Scientist: What surface does this nanobody cover on its target, the prebacteriocin from Companilactobacillus? Here are the sequences.

Target: MDEKSNNLIKSLGAVYNNQIIKNNAELKKVVAECARPLMGNNDDKVYFEVIAKLSHYIVNYYQTSREDVPEEIKAIYEQIQKDVPAKSVVGKRLRRQFKDDKLASIL

Starting binder: EVQLVESGGGVVQPGGSLRLSCVASRIISSLDWMAWYRQTPGNQRDWLATIWSDDGTDYADSVKGRFTVSRDNAKNTVYLQMNSLRPEDTALYYCRDFSRDYWGQGTLVTVSS

Predicted structure:
Amino acid sequence: MDEKSNNLIKSLGAVYNNQIIKNNAELKKVVAECARPLMGNNDDKVYFEVIAKLSHYIVNYYQTSREDVPEEIKAIYEQIQKDVPAKSVVGKRLRRQFKDDKLASIL
Amino acid sequence: EVQLVESGGGVVQPGGSLRLSCVASRIISSLDWMAWYRQTPGNQRDWLATIWSDDGTDYADSVKGRFTVSRDNAKNTVYLQMNSLRPEDTALYYCRDFSRDYWGQGTLVTVSS
């Protein structure tokens, strides 16, 4: 398993264990579903696709609910920025996707 | 400090079977995201199997059909049933709690005649 996939799994685990998120069955399910493809992963395409799925759901959920975004969720995106340089091919694609999903609107 | 304890490792002949146990401390309130890994000297830990909160399971290709992960919440324990063991399955086997990133100390499995 590559290092960035392992780091993302750790960040998803922290979200899953968050007290507020423990009481949200749908969000728990989505977090777990995002983690499953990362097990043993070395494929950048899988890494990108998981983050795109997660980001789309998170933006939709928190824009609709108007709840404050937990620090564990913000930490996911901080970790991604550390693991994926902005100038890399994957980094440029992720930042385009985040802009298209309007991720900044909830962070 | 030790939150997960593996046991059940030992020496077994090729083609044999073993069942590993991973007992979680009471501090771990649920076994929602549990996995098994193994490690040979000089190498990274290799993921083998995961069991999820919905009892869903996933396996690495190297162990599919031979290994089965299961959970007993009443005993706060996760199991790895290993069948059709091969010499290349010789390793130190670890369990992992993903939500807290805890690891056990490992239990040694040796497959040799």
């Amino acid at each position: 398993m590559d290092e960035k996939s392992n780091n993302l799994i750790k960040s998803l685990g922290a979200v899953y264990n968050n007290q507020i998120i423990k009481n949200n069955a749908e969000l728990k399910k989505v977090v777990a579903e995002c983690a499953r493809p990362l097990m043993g992963n070395n494929d950048d395409k899988v890494y990108f696709e998981v983050i795109a799925k997660l980001s789309h759901y998170i933006v939709n959920y928190y824009q609709t609910s108007r709840e404050d975004v937990p620090e564990e969720i913000k930490a996911i995106y901080e970790q991604i920025q550390k693991d994926v340089p902005a100038k890399s091919v994957v980094g440029k694609r992720l930042r385009r996707q985040f802009k298209d999903d309007k991720l900044a609107s909830i962070l | 400090e030790v939150q997960l304890v593996e046991s059940g490792g030992g020496v077994v002949q090729p083609g044999g079977s073993l069942r590993l146990s991973c007992v979680a401390s009471r501090i771990i309130s649920s076994l929602d995201w549990m996995a098994w890994y193994r490690q040979t000297p000089g190498n990274q830990r290799d993921w083998l199997a995961t069991i999820w909160s919905d009892d869903g399971t996933d396996y690495a290709d190297s162990v599919k059909g031979r290994f089965t992960v299961s959970r007993d919440n009443a005993k706060n324990t996760v199991y790895l049933q290993m069948n059709s063991l091969r010499p290349e399955d010789t390793a130190l086997y670890y369990c992992r709690d993903f939500s807290r990133d805890y690891w056990g100390q490992g239990t040694l499995v040796t497959v040799s005649s």

Colleague: It covers a helical face where the target's nonpolar Ile9, Ala35 and Met39 lie alongside Asn6, Lys10, Tyr16 and Arg36. All the structures and binding effects we discuss are computed predictions, not measurements. Numbering runs sequentially along each chain, without an antibody scheme. Each trial makes one mutation in the parent sequence, meaning the best binder so far.

Scientist: After G56Q in CDR2, how well does the binder bind?

Colleague: About as well as before, the predictions say. The binder's Gly56 only grazes target Arg36, whereas glutamine reaches far enough to hydrogen-bond to it. That bond may just repay the cost of fixing a flexible side chain in place. The parent sequence keeps glycine.

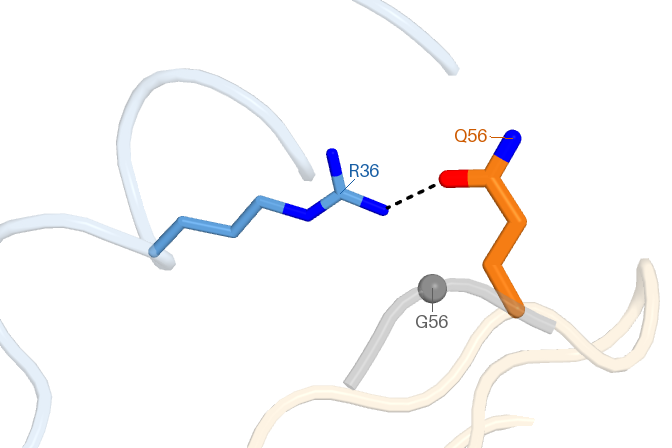
G56Q beside target Arg36, with the old side chain gray, the new one orange and target residues blue. Dashes in these pictures mark polar contacts in a single prediction; the text goes by what most predictions agree on, which may be fewer bonds.

Scientist: True or false: W52H, also in CDR2, would favor binding.

Colleague: False; it is predicted to disfavor binding. The binder's Trp52 rests against target Ala35, Arg36 and Met39. The histidine variant cannot be placed reliably, so its contacts are uncertain, but a smaller, more polar ring plausibly covers this patch less well. Tryptophan stays.

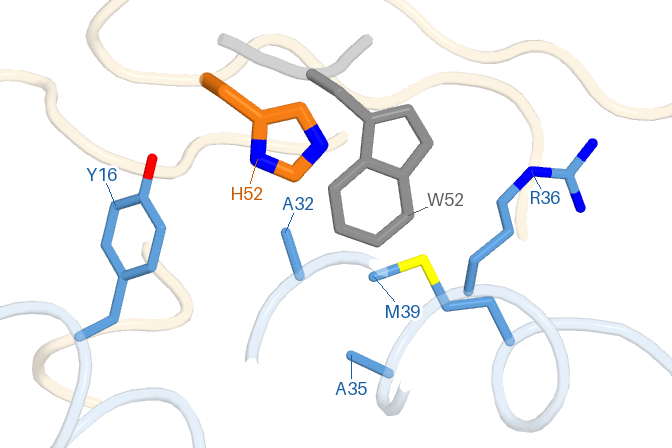
W52H with target Tyr16, Ala32, Ala35, Arg36 and Met39.

Scientist: Is binding preserved, improved or reduced following S99Q in CDR3?

Colleague: Improved, in the prediction. The binder's Ser99 skims target Gly13, Ala14, Tyr16 and Asn17, and glutamine finds no lasting partner, but the whole binder shifts. Its Tyr37 now hydrogen-bonds to the target's Met39 backbone and its Gln44 to target Asn41, while its Trp47 meets target Arg36. Binder Asp32 and Trp33 stop packing against target Tyr16, and Trp33 also leaves target Leu12. The benefit seems to come from this reseating, and S99Q enters the parent sequence.

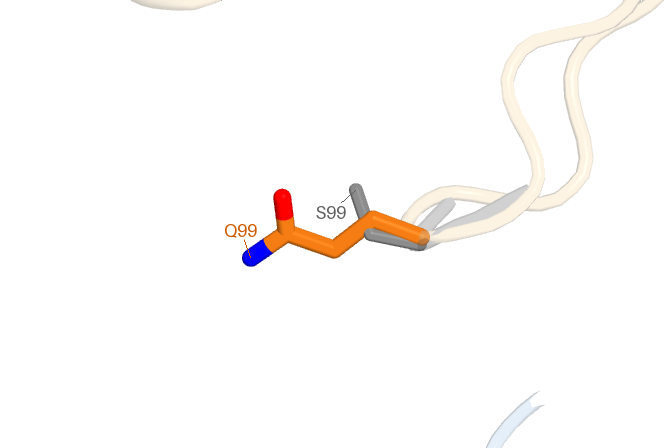
S99Q, with the old binder laid onto the new pose and no target residue near enough to draw.

Scientist: How does the binder fare after T50F in CDR2?

Colleague: Predicted binding is about the same. Threonine and phenylalanine both lie against target Met39. Binder Trp33 regains target Leu12, but the hydrogen bonds from binder Tyr37 and Gln44 disappear, so gains and losses may cancel. Threonine remains.

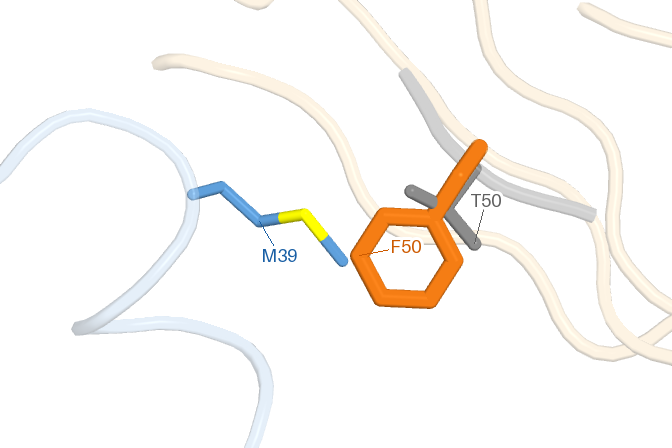
T50F beside target Met39.

Scientist: True or false: relative to the parent sequence, S53P in CDR2 would favor binding.

Colleague: False; modelled binding is essentially unaffected. Serine hydrogen-bonds to target Asn17, while proline, lacking a hydroxyl, leans on target Tyr16 and Ala32. The pose moves: binder Trp33 trades target Ile9 and Met39 for Leu12 and Tyr16, binder Trp52 picks up target Arg36, and binder Tyr37 loses its hydrogen bond. It looks like an even exchange, and serine is kept.

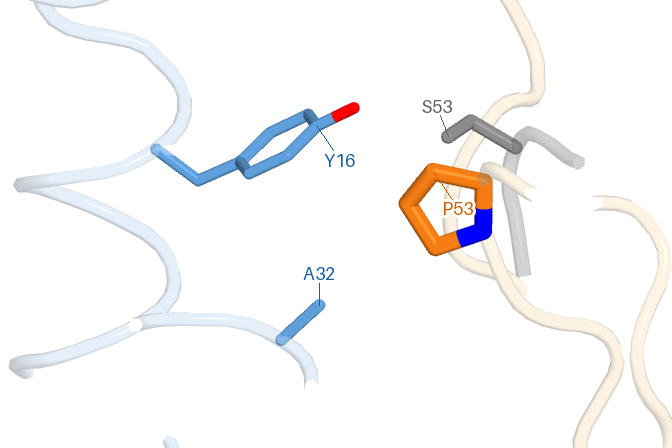
S53P with target Tyr16 and Ala32, the old binder laid onto the new pose.

Scientist: Does D101A in CDR3 preserve, improve or reduce binding?

Colleague: It reduces predicted binding. The binder's Asp101 sits against target Lys10, whereas alanine holds no stable contact. A hydrogen bond from binder Asp54 to target Tyr16 also goes. A polar side chain with some reach probably suits the lysine's surroundings better than a methyl group does. Aspartate stays.

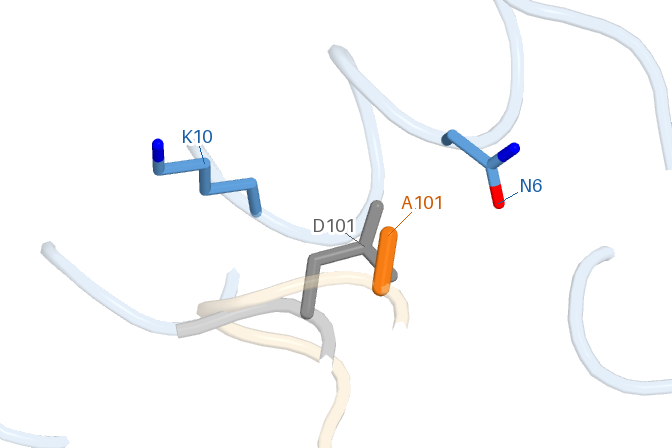
D101A with target Asn6 and Lys10.

Scientist: After R96N in CDR3, how well does it bind?

Colleague: Less well, according to the model. The binder's Arg96 hydrogen-bonds to target Asn6, and asparagine, presumably too short, makes no consistent contact. The binder shifts, its Tyr37 bonding to target Asn6 in place of the Met39 backbone, and its Trp33 moving from target Ile9 and Met39 to Tyr16 and Ala32. These substitutes apparently fall short, so arginine is retained.

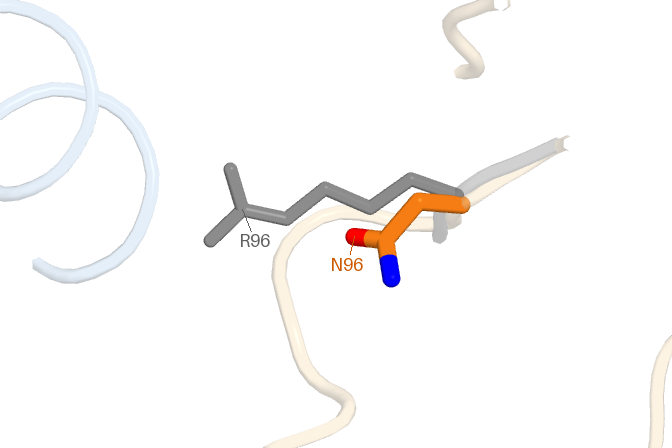
R96N, with the old binder overlaid on the new pose and no target residue close enough to show.

Scientist: True or false: F98L in CDR3 would favor binding.

Colleague: True, by prediction. Both side chains nestle against target Ile9 and Met39, and binder Gln99 now settles onto target Gly13. A smaller hydrophobic residue may let the loop sit more comfortably against the helix. F98L is carried forward with S99Q.

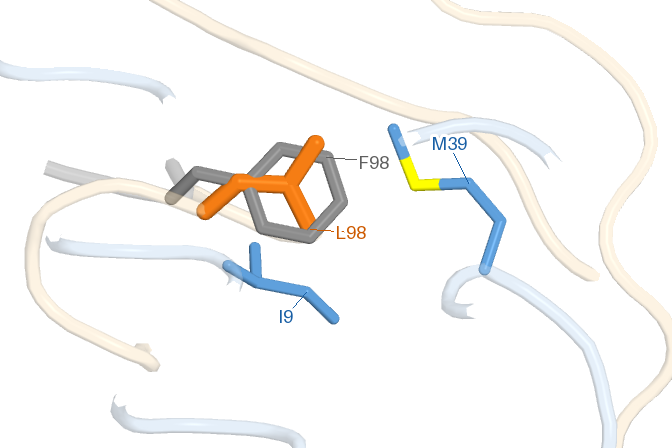
F98L with target Ile9 and Met39.

Scientist: Is binding preserved, improved or reduced following L98A at that same position?

Colleague: Preserved, as computed. Leucine presses on target Ile9 and Met39, while alanine merely brushes those two and Lys10. The contacts don't explain why losing that packing costs so little, though it suggests that leucine's advantage lies in shedding the aromatic bulk. The parent sequence keeps leucine.

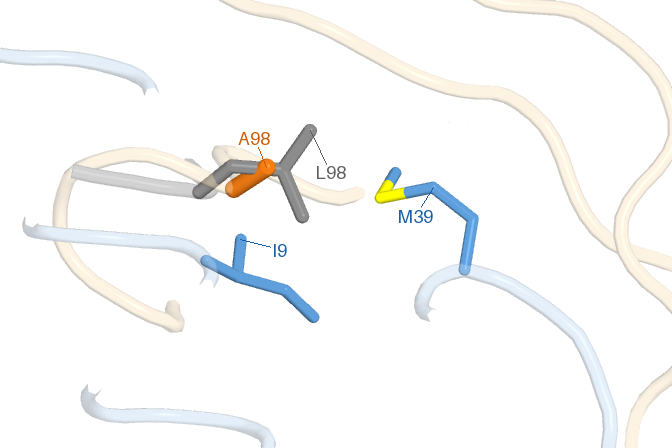
L98A with target Ile9 and Met39.

Scientist: How well does the binder do after Y59K in CDR2?

Colleague: It is expected to bind about as well as before. This position hydrogen-bonds to target Arg36 through its backbone, which lysine supplies equally well. Binder Lys64 no longer sits near the like charge of that arginine, but with no evident benefit. Tyrosine remains.

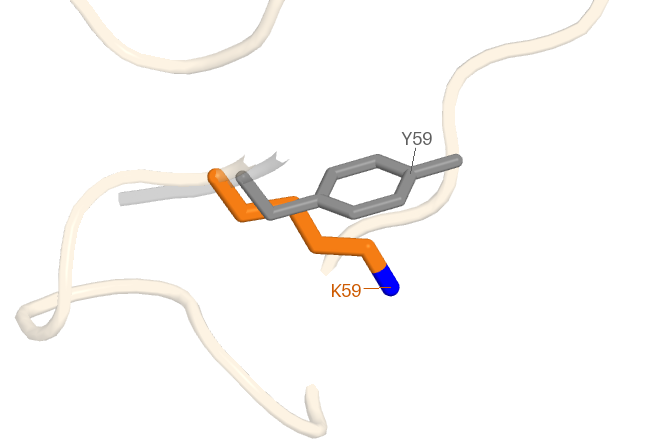
Y59K, with no target residue near enough to draw.

Scientist: True or false: D101N in CDR3 would favor binding.

Colleague: False; predicted binding hardly changes. In the current parent sequence, Asp101 only skirts target Asn6 and Lys10, and asparagine skirts Asn6 alone. Set beside alanine, this suggests that size or polarity matters more than charge, although the two trials have different parent sequences. Aspartate is kept.

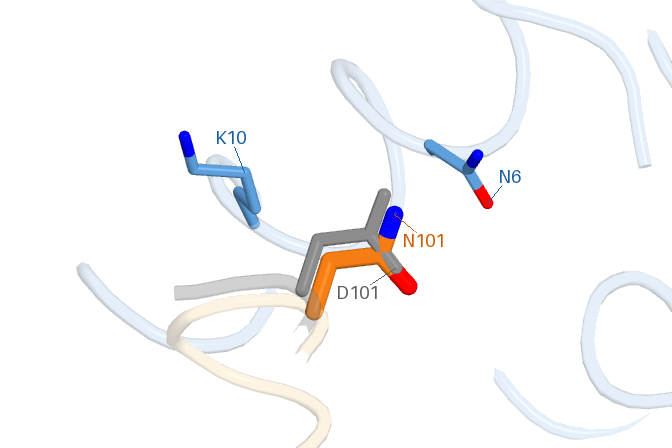
D101N with target Asn6 and Lys10.

Scientist: Does W33N in CDR1 leave binding preserved, improved or reduced?

Colleague: Improved, the model predicts. The binder's Trp33 spreads over target Ile9, Gly13, Ala35 and Met39. Asparagine gives up that packing and hydrogen-bonds to the target's Gly13 backbone and to Asn17. Glycine leaves a helix backbone accessible, so a compact amide may match this spot better than a broad ring. W33N joins the parent sequence.

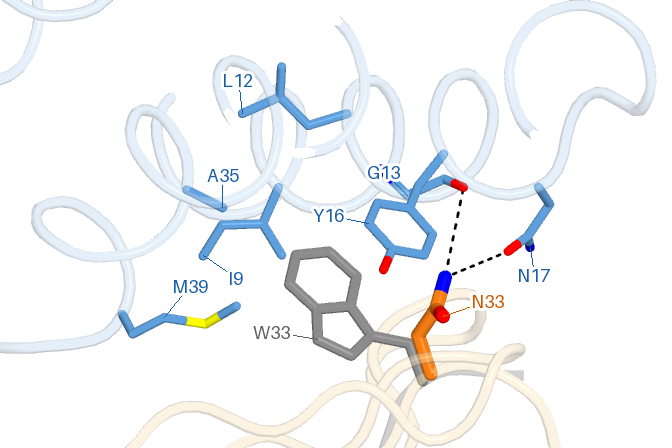
W33N with target Ile9, Leu12, Gly13, Tyr16, Asn17, Ala35 and Met39.

Scientist: After L98Y in CDR3, how well does it bind?

Colleague: Less well than before, in the prediction. Tyrosine touches target Ile9 and Met39 just as leucine does, but that methionine loses its packing with binder Tyr37 and meets binder Thr50 instead. As with phenylalanine, an aromatic ring may crowd this spot. Leucine stays.

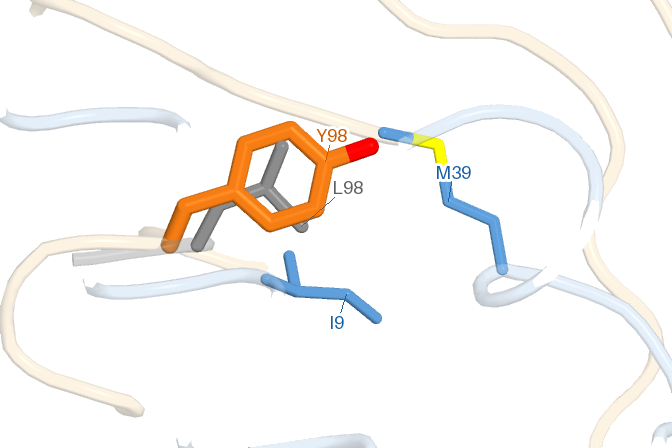
L98Y with target Ile9 and Met39.

Scientist: True or false: Q99N in CDR3 would favor binding.

Colleague: False; computed binding stays about level. By now the binder's Gln99 hydrogen-bonds to the target's Lys10 backbone and lies on Gly13. The shorter asparagine has only glancing contact with target Lys10, Gly13, Ala14 and Asn17. The contacts leave this tolerance unexplained, and glutamine remains.

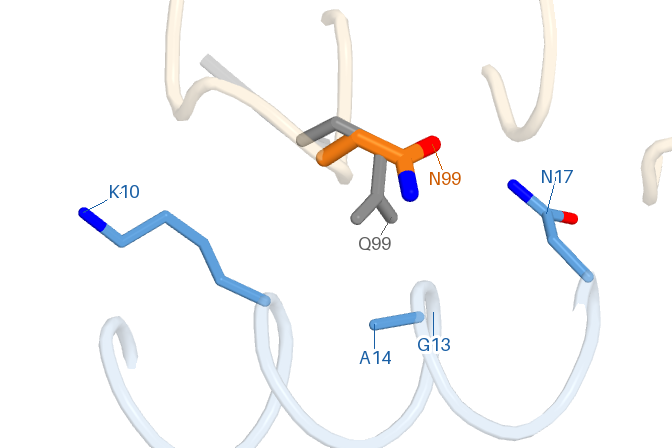
Q99N with target Lys10, Gly13, Ala14 and Asn17.

Scientist: Is binding preserved, improved or reduced following D32Q in CDR1?

Colleague: It is predicted to be preserved. The hydrogen bond from binder Asp32 to target Asn17 fades to a light touch with glutamine, while binder Asp54 gains packing against target Ile20, perhaps in compensation. Aspartate is retained.

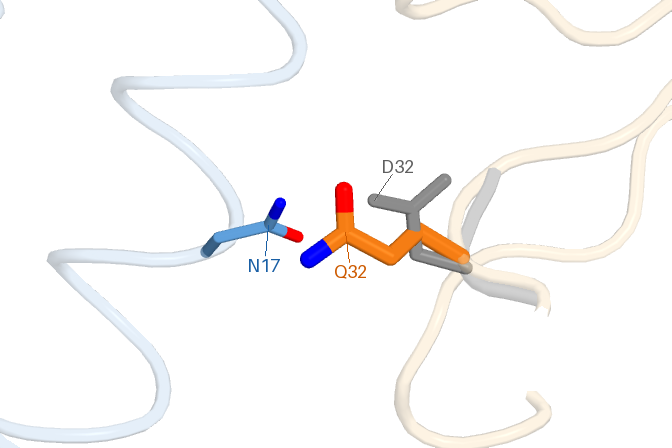
D32Q beside target Asn17.

Scientist: How well does the binder bind after Y59W in CDR2?

Colleague: About as well as before, as modelled. The backbone hydrogen bond to target Arg36 persists with tryptophan, as it does with lysine, so the side chain seems to matter little. The parent sequence is unchanged.

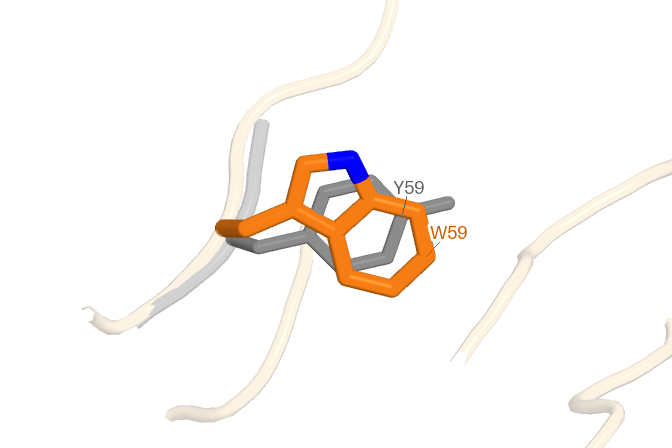
Y59W, with no target residue close enough to show.

Scientist: Which design comes out best overall?

Colleague: The one carrying S99Q, F98L and W33N. It is predicted to bind far better than the starting binder, and its interface is modelled with confidence.

Final binder: EVQLVESGGGVVQPGGSLRLSCVASRIISSLDNMAWYRQTPGNQRDWLATIWSDDGTDYADSVKGRFTVSRDNAKNTVYLQMNSLRPEDTALYYCRDLQRDYWGQGTLVTVSS

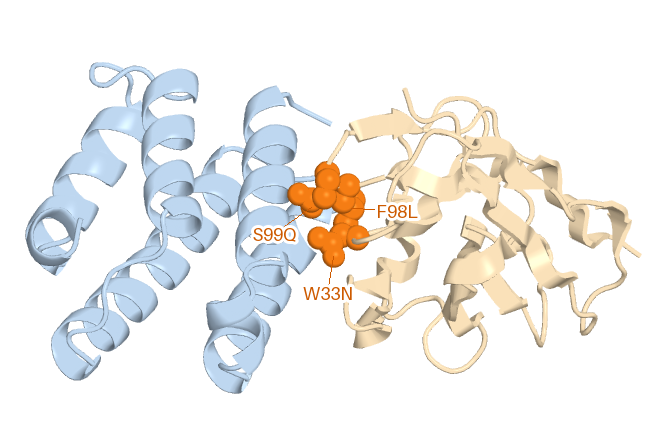
The whole final complex, target pale blue and binder pale orange, with side chains that differ from the start as orange spheres.

Scientist: So what does this target want from a binder?

Colleague: The predictions favor aromatic cover around target Met39, supplied by binder Tyr37, Trp47 and Trp52. Of these only Trp52 is tested, and it does better than histidine. Polar contacts surround that patch. A long arginine at binder position 96 reaches target Asn6, and a small amide at binder position 33 pairs with the target's Gly13 backbone and Asn17. Either glutamine or asparagine serves at binder position 99, and aspartate or asparagine at 101. The final model also has salt bridges from binder Asp58 and Asp61 to target Arg36, and from binder Asp54 to target Lys28, though no trial tests their worth.

At binder position 98, facing target Ile9 and Met39, the predictions favor a modest aliphatic side chain such as leucine or alanine. They argue against an aromatic ring there, tryptophan at 33, shortening 96 to asparagine and trimming 101 to alanine. The mutations tried at binder positions 32, 50, 53, 56 and 59 leave predicted binding much the same, even when they add a contact.